The target was a glutathione transferase from Euthyneura; the sequence used may represent only one domain of the protein. The site was a mostly helical surface with adjoining loops, and the binder was a nanobody (VHH). All structures and effects described here were model predictions, untested at the bench.

Target sequence: MAKLYYFNGRGLGEMVRLTLAAGGIQFTEEFVTEREQFLKLIEDGKLLFKQMPLLEIDGKQIVQSKAIVRYLGKKTGLQGKNDDEALLVDQFFEGGRDFMTPAMMIGISPEDEALATIKKTVLPKYLPIFEKIAAKNGTGYLVGNSLTLADLSLLEPLLVYVEYLGKGIFQDFPALQKFFDTTTGLPRISEYLNGPIRKPKNSPEIVDVVKKVLAWS

Starting nanobody, numbered sequentially along the chain: AVQLQASGGGFVQPGGSLRLSCAASGFISGLKAMGWFRQAPGKEREFVSAIFLEFGFTYYADSVKGRFTISRDNSKNTVYLQMNSLRAEDTATYYCAASERLLQFTKEDYQYWGQGTQVTVSS

This is the structural model for those sequences.
């Protein structure tokens, strides 16, 4: 039984939740809502870099969201079938993380301005790149013929952009449409996305909790 | 090394406006964010605003939303803070800061700091 320590919101915890779900790993959550809880985790030596998320699994305390997800990928067979596939998986995973950064800004930037920027600059940069990757592979996945961390890393930002802008973002990107339908249609992913663990869009309330816990001025 | 040069402070009446500038020089290709902090006498340095240099996403402290606007020039090495509808509580030394990482909202997350520029709002 794994235990995830994070805010009760998406942020850097959502990739961990998606990966746990896709890998079929049951987990519980400890929501950090007060600064005193956060400081206690640091005092107890659980947050090596004084940051969340923290995952307790297999007798380990793992920090850094990308390190956590890579550990989970190895544990559940999501890292590719061989060294050549693993290299592609890692490259596309990192590209998906870069693509996710603008999606996280929607919740904290002025929304209309952020969405305009996403439509005019972010999507035109990344969608053609990932379309070519998906089309070249031709399977509905980014690498090989089954789910990897590369797919989860791309899926997370696409879920956000579809949520705000609709599936029309795929109009000129048929391989990405197939990718989205394939990955969201997988049983464990579909169950997670439609179930009670999936966090809603971040609200002003969760932003205020994050500010309080992290002592933002 | 990165050097930050802030300018544009001064005295204004309540309701007035000022525009701060911050120019970055040196090894600036690794910078991901630039922003502004402020410090009133006897208080902690507090976040004001930041801009994500690649795409231009902005973020504002609640106390300045709707009144302050952060922007950047085309070269992405100078940022501006347009401060409108100034209030007495905006009186502070304003510091430009830069970070090599994104999504940074506390002073500990910024690696590079400019000299402050004084803003005084008084009738």
């Amino acid at each position: 039984m794994a235990k995830l320590y994070y805010f009760n919101g998406r942020g850097l915890g959502e990739m961990v939740r998606l990966t746990l779900a896709a890998g079929g790993i049951q987990f519980t959550e400890e929501f950090v809502t007060e600064r005193e809880q956060f400081l206690k985790l640091i005092e107890d030596g659980k947050l090596l870099f004084k940051q969340m998320p923290l995952l307790e699994i297999d007798g380990k305390q793992i920090v850094q969201s990308k390190a956590i997800v890579r550990y989970l990928g190895k544990k559940t067979g999501l890292q590719g079938k061989n060294d050549d596939e693993a290299l592609l998986v890692d490259q596309f995973f990192e590209g998906g993380r870069d693509f996710m950064t603008p999606a996280m800004m929607i919740g904290i930037s002025p929304e209309d301005e952020a969405l305009a920027t996403i439509k005019k600059t972010v999507l035109p940069k990344y969608l053609p790149i990932f379309e070519k990757i998906a089309a070249k592979n031709g399977t509905g996945y980014l690498v090989g013929n089954s789910l990897t961390l590369a797919d989860l890393s791309l899926l997370e930002p696409l879920l956000v952009y579809v949520e705000y802008l609709g599936k029309g973002i795929f109009q000129d990107f048929p391989a990405l449409q197939k990718f989205f339908d394939t990955t969201t249609g997988l049983p464990r992913i579909s169950e997670y996305l439609n179930g009670p663990i999936r966090k809603p869009k971040n609200s002003p309330e969760i932003v205020d909790v994050v500010k309080k816990v992290l002592a933002w001025s | 090394a990165v050097q930050l040069q802030a300018s544009g402070g001064g005295f204004v009446q309540p309701g007035g406006s000022l525009r701060l500038s911050c120019a970055a020089s040196g090894f600036i290709s690794g910078l991901k964010a630039m922003g502004w902090f402020r410090q009133a006498p006897g208080k902690e340095r507090e976040f004001v605003s930041a801009i994500f240099l690649e795409f231009g996403f902005t973020y504002y402290a609640d106390s300045v939303k709707g009144r302050f606007t952060i922007s950047r020039d085309n070269s992405k090495n100078t940022v501006y803070l347009q401060m409108n509808s100034l209030r007495a509580e905006d009186t502070a030394t304003y510091y430009c800061a830069a970070s090599e990482r994104l999504l940074q909202f506390t002073k500990e997350d910024y690696q590079y700091w400019g000299q402050g520029t004084q803003v005084t709002v008084s009738s």

At the outset, the binder's CDR2 placed F55 and F57 against the helical region spanning target P102 to Y126, while CDR3 lay against target T101, M105, I108 and W216. Salt bridges joined binder E54 to target K125 and binder framework residue D62 to target K211. Each mutant was built from and compared with the incumbent, the best design up to that point.

Introduced into the starting nanobody, F55V produced a large loss in predicted binding. The CDR2 phenylalanine had rested against target P102, T121, V122, K125 and Y126, whereas the valine mutant could not be placed reliably. Valine is hydrophobic too, but was probably too short to span that patch.

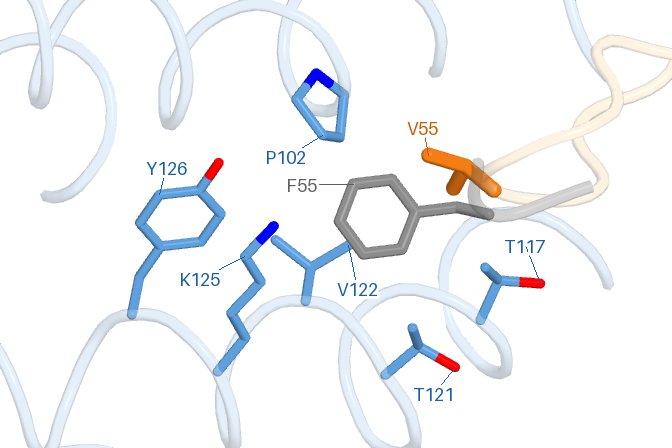
Binder F55V near target P102, V122 and Y126, with the old side chain in gray, the new one in orange and target residues in blue. The close-ups each come from a single predicted structure, whose polar contacts are dashed; the discussion ignores those that don't recur across predictions.

In silico, F57S lowered affinity sharply. Binder F57 had covered a largely nonpolar surface formed by target P102, M105, A114, T117, I118 and V122. No dependable binding geometry emerged with serine, presumably because a small polar group could not replace the ring's packing.

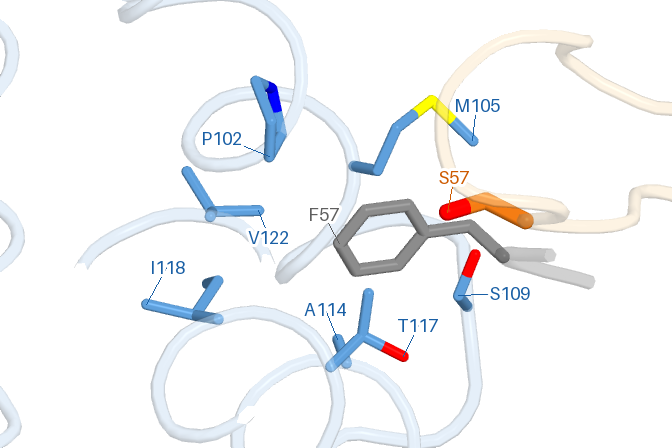
Binder F57S beside target P102, M105, A114 and I118.

With F57L/L103G in place, the binder was predicted to hold the target more loosely. Binder L57 kept target P102, M105, A114 and T117 but no longer reached I118 or V122, and glycine in CDR3 gave up L103's contact with target M105. Either loss of packing could have been responsible, and neither replacement was kept.

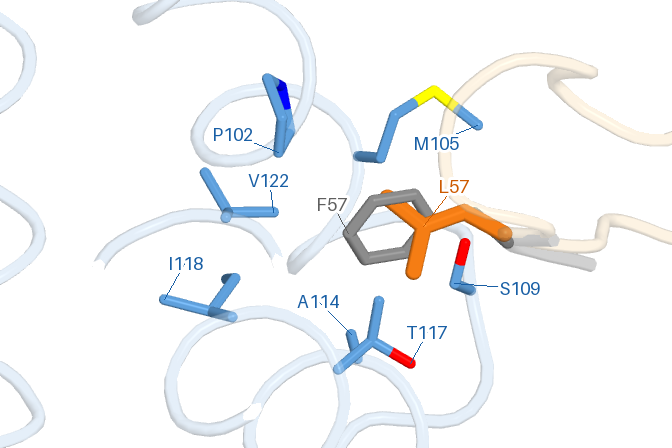
Binder F57L with target M105, A114, I118 and V122.

I28T/F55D was likely a severe setback. Binder I28, in CDR1, had made no persistent contact with the target, and the mutant had no trustworthy placement. A carboxylate facing target P102 and V122, where F55 had been, seemed the likelier cause, although the replacements were not separated.

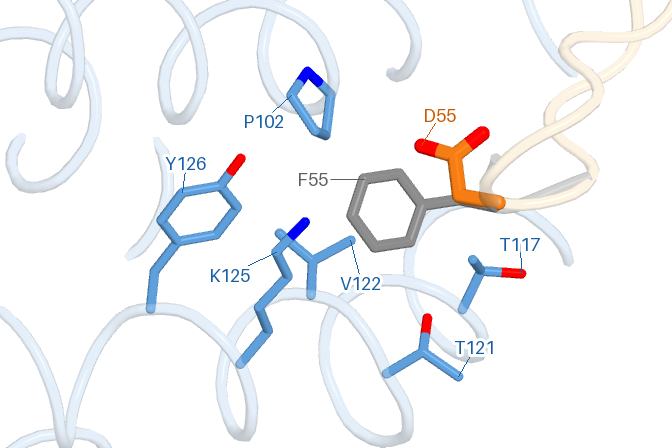
Binder F55D laid onto the earlier design's pose, near target P102, V122 and K125.

Introduced into the incumbent, F55W produced essentially no change in computed binding. Tryptophan met the same target residues as phenylalanine: P102, T121, V122, K125 and Y126. The patch apparently accepted a larger aromatic ring without rewarding it, and F55 stayed.

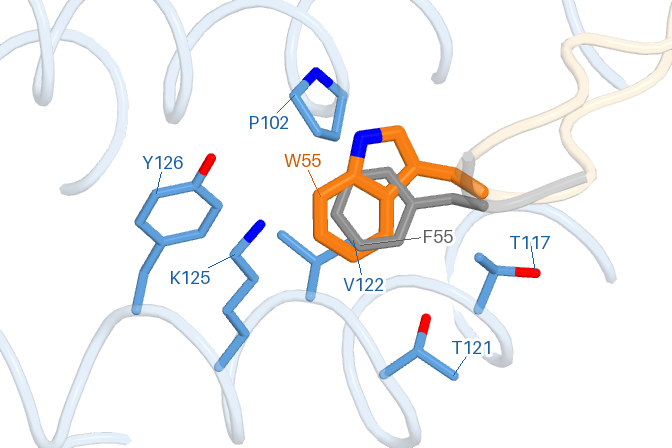
Binder F55W against target P102, T121, V122, K125 and Y126.

In silico, F57E reduced affinity greatly. The ring's contacts around target M105, I118 and V122 gave way to an uncertain complex. Burying a charged glutamate there would probably have stripped away its water without offering a compensating partner.

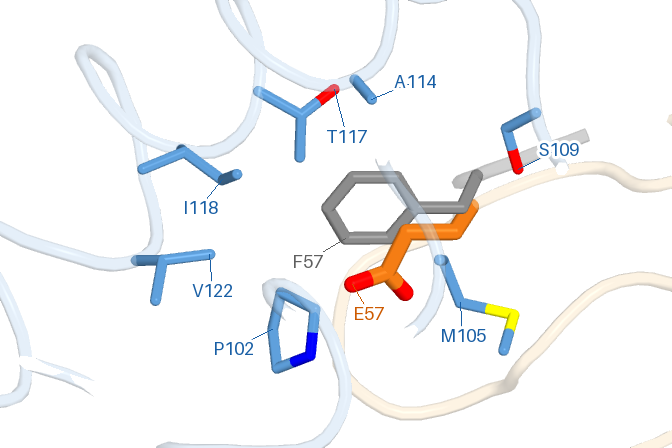
Binder F57E facing target M105, I118 and V122.

Once it carried F55Q/F105W, the binder was expected to bind far more weakly. Binder F55 had lain on the patch around target V122, and F105, in CDR3, on target I108 and W216; the mutant's orientation was unresolved. Losing the aromatic ring at position 55 could have sufficed, so the effect of F105W remained unknown.

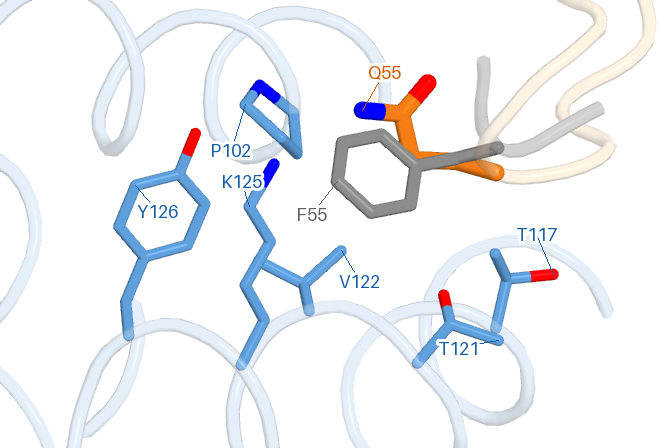
Binder F55Q near target P102, V122 and Y126.

T58V was likely a wash. Binder T58, in CDR2, had formed hydrogen bonds to target E113 and, through the backbone, to target S109. Valine kept the backbone bond and traded the other for packing against target P110. The exchange appeared roughly even, and the incumbent stood.

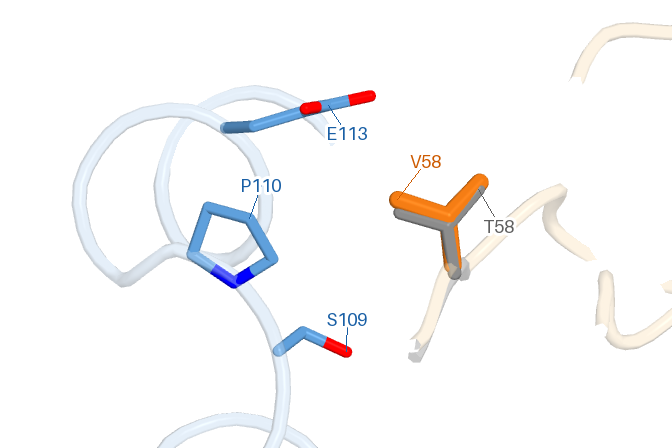
Binder T58V alongside target S109, P110 and E113.

Introduced into the incumbent, E54Q left modelled binding about where it had been. The salt bridge from this CDR2 position to target K125 became a glancing contact with K125 and Y126. The ion pair seemed to contribute little net benefit, as is common when water competes for the charges. E54 was retained.

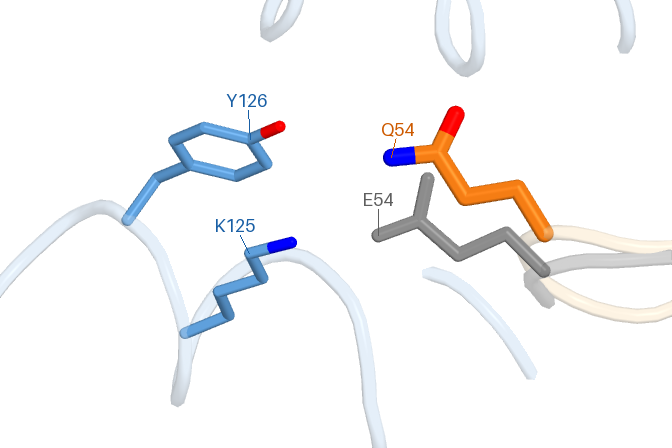
Binder E54Q next to target K125 and Y126.

In silico, F57Y caused a steep drop in affinity. Phenylalanine had fitted among target M105, A114, I118 and their neighbours, yet adding a hydroxyl left no credible arrangement of the complex. That surface may have lacked either room or a hydrogen-bond partner for it.

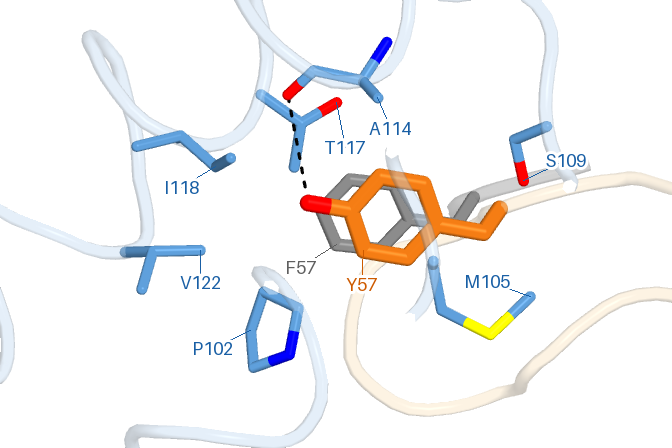
Binder F57Y among target M105, A114, I118 and V122.

With T58P in place, the binder was predicted to bind more tightly. Proline preserved the backbone hydrogen bond to target S109 and packed against E113, to which threonine had hydrogen-bonded. Nearby, binder F57 gained contact with target S109, and binder Y59 with target M105. Proline's restricted backbone may have held CDR2 in a better-fitting shape, something valine would not have done. This mutant became the incumbent.

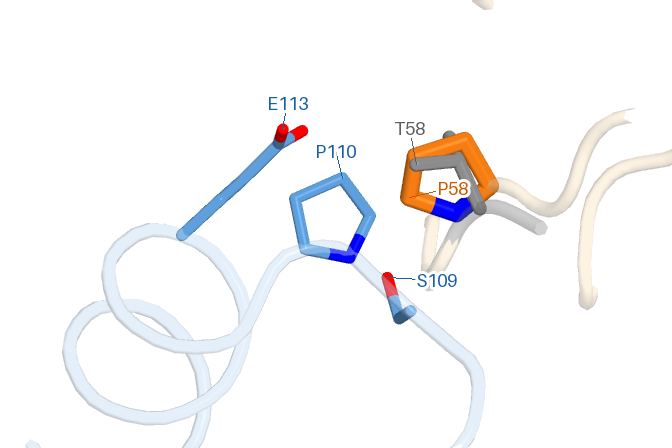
Binder T58P beside target S109, P110 and E113.

F57W, made on the P58 background, was likely a major step backward. Binder F57 had been touching target P102, M105, S109, A114, T117, I118 and V122, but the tryptophan mutant found no reliable seat. The larger ring tolerated at position 55 was probably too bulky here, and F57 stayed.

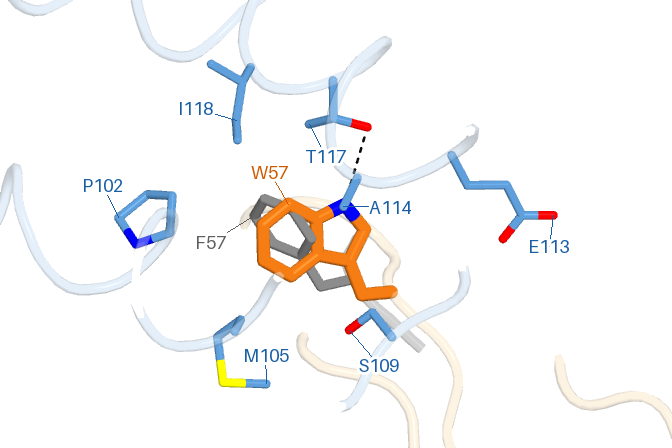
Binder F57W with target M105, S109, E113 and I118.

Introduced together, F52T/L103M produced a gain in predicted binding. In CDR2, binder F52 had leaned on target T101, whereas T52 met target M105. In CDR3, methionine kept the contacts with target M105 and I108 that leucine made in the incumbent. A smaller residue at 52 and a more flexible one at 103 may have fitted better around M105, but neither could be credited alone. Both were carried forward.

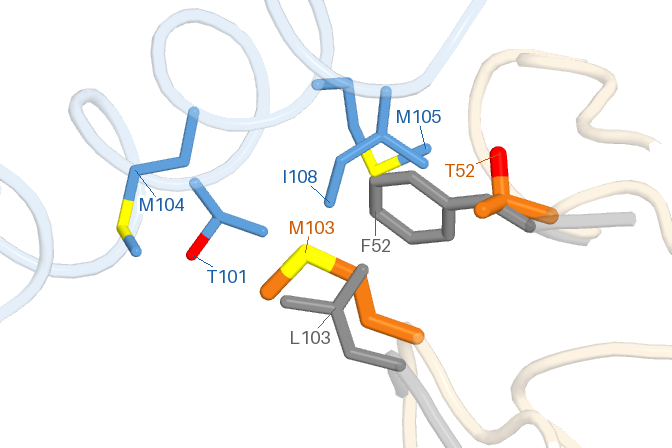
Binder F52T/L103M around target T101, M104, M105 and I108.

In silico, F55S cost a great deal of affinity. In the incumbent, binder F55 had covered target P102, T121, V122 and K125, while serine only grazed T117 and V122. This again suggested that the patch needed a broad nonpolar face, and the replacement was dropped.

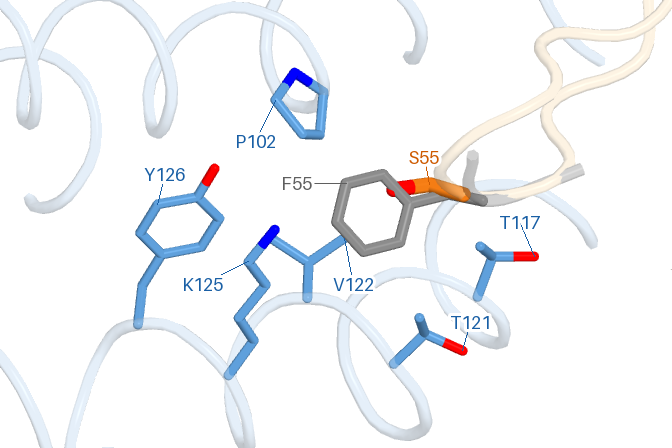
Binder F55S near target P102, T117, T121 and V122.

Once it carried L102V, the binder was computed to hold the target more tightly. Leucine and valine at this CDR3 position each only brushed target T101, so the local contacts did not explain the gain. Elsewhere, binder F55 regained contact with target Y126, possibly through a small shift in how the nanobody sat. The replacement was kept.

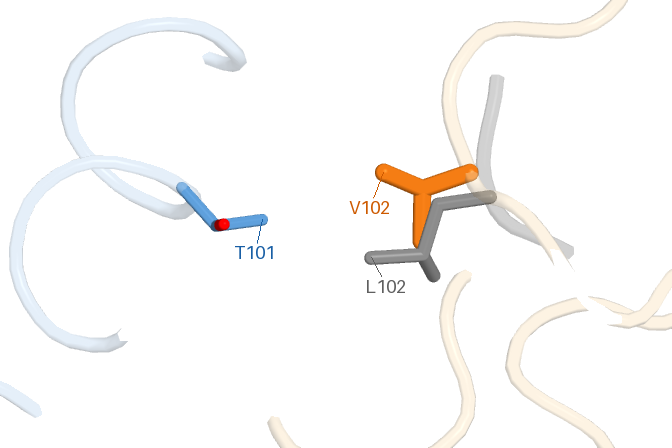
Binder L102V next to target T101.

The best design overall was F52T/T58P/L102V/L103M. It was predicted to bind far better than the starting nanobody, and its interface was modelled with confidence.

Final sequence: AVQLQASGGGFVQPGGSLRLSCAASGFISGLKAMGWFRQAPGKEREFVSAITLEFGFPYYADSVKGRFTISRDNSKNTVYLQMNSLRAEDTATYYCAASERVMQFTKEDYQYWGQGTQVTVSS

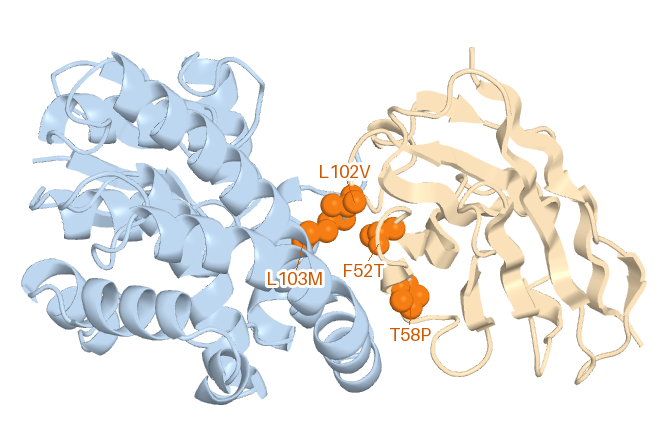
The final complex, with the target in pale blue, the binder in pale orange and the side chains that differ from the start as orange spheres.

Taken together, the predictions favored an interface carried by the aromatic residues of CDR2. Binder position 57 was the most selective: phenylalanine suited the surface around target M105, A114, I118 and V122, while serine, glutamate, tyrosine and tryptophan all fared far worse, and leucine appeared only in a weaker double mutant. Binder position 55 accepted phenylalanine or tryptophan against target P102, V122 and Y126.

Around these anchors, the predictions favored proline at binder position 58 with the backbone bond to target S109 intact, the T52 and M103 pair against target M105, and valine at binder position 102. Binder Y59 and F105 covered target I108, binder Y60 met target P110, and binder D62 paired with target K211, though none of these was varied alone. The charge at binder position 54 and the hydroxyl at 58 appeared dispensable. The changes to avoid were small, polar or charged side chains at binder positions 55 and 57, and any enlargement of the ring at 57.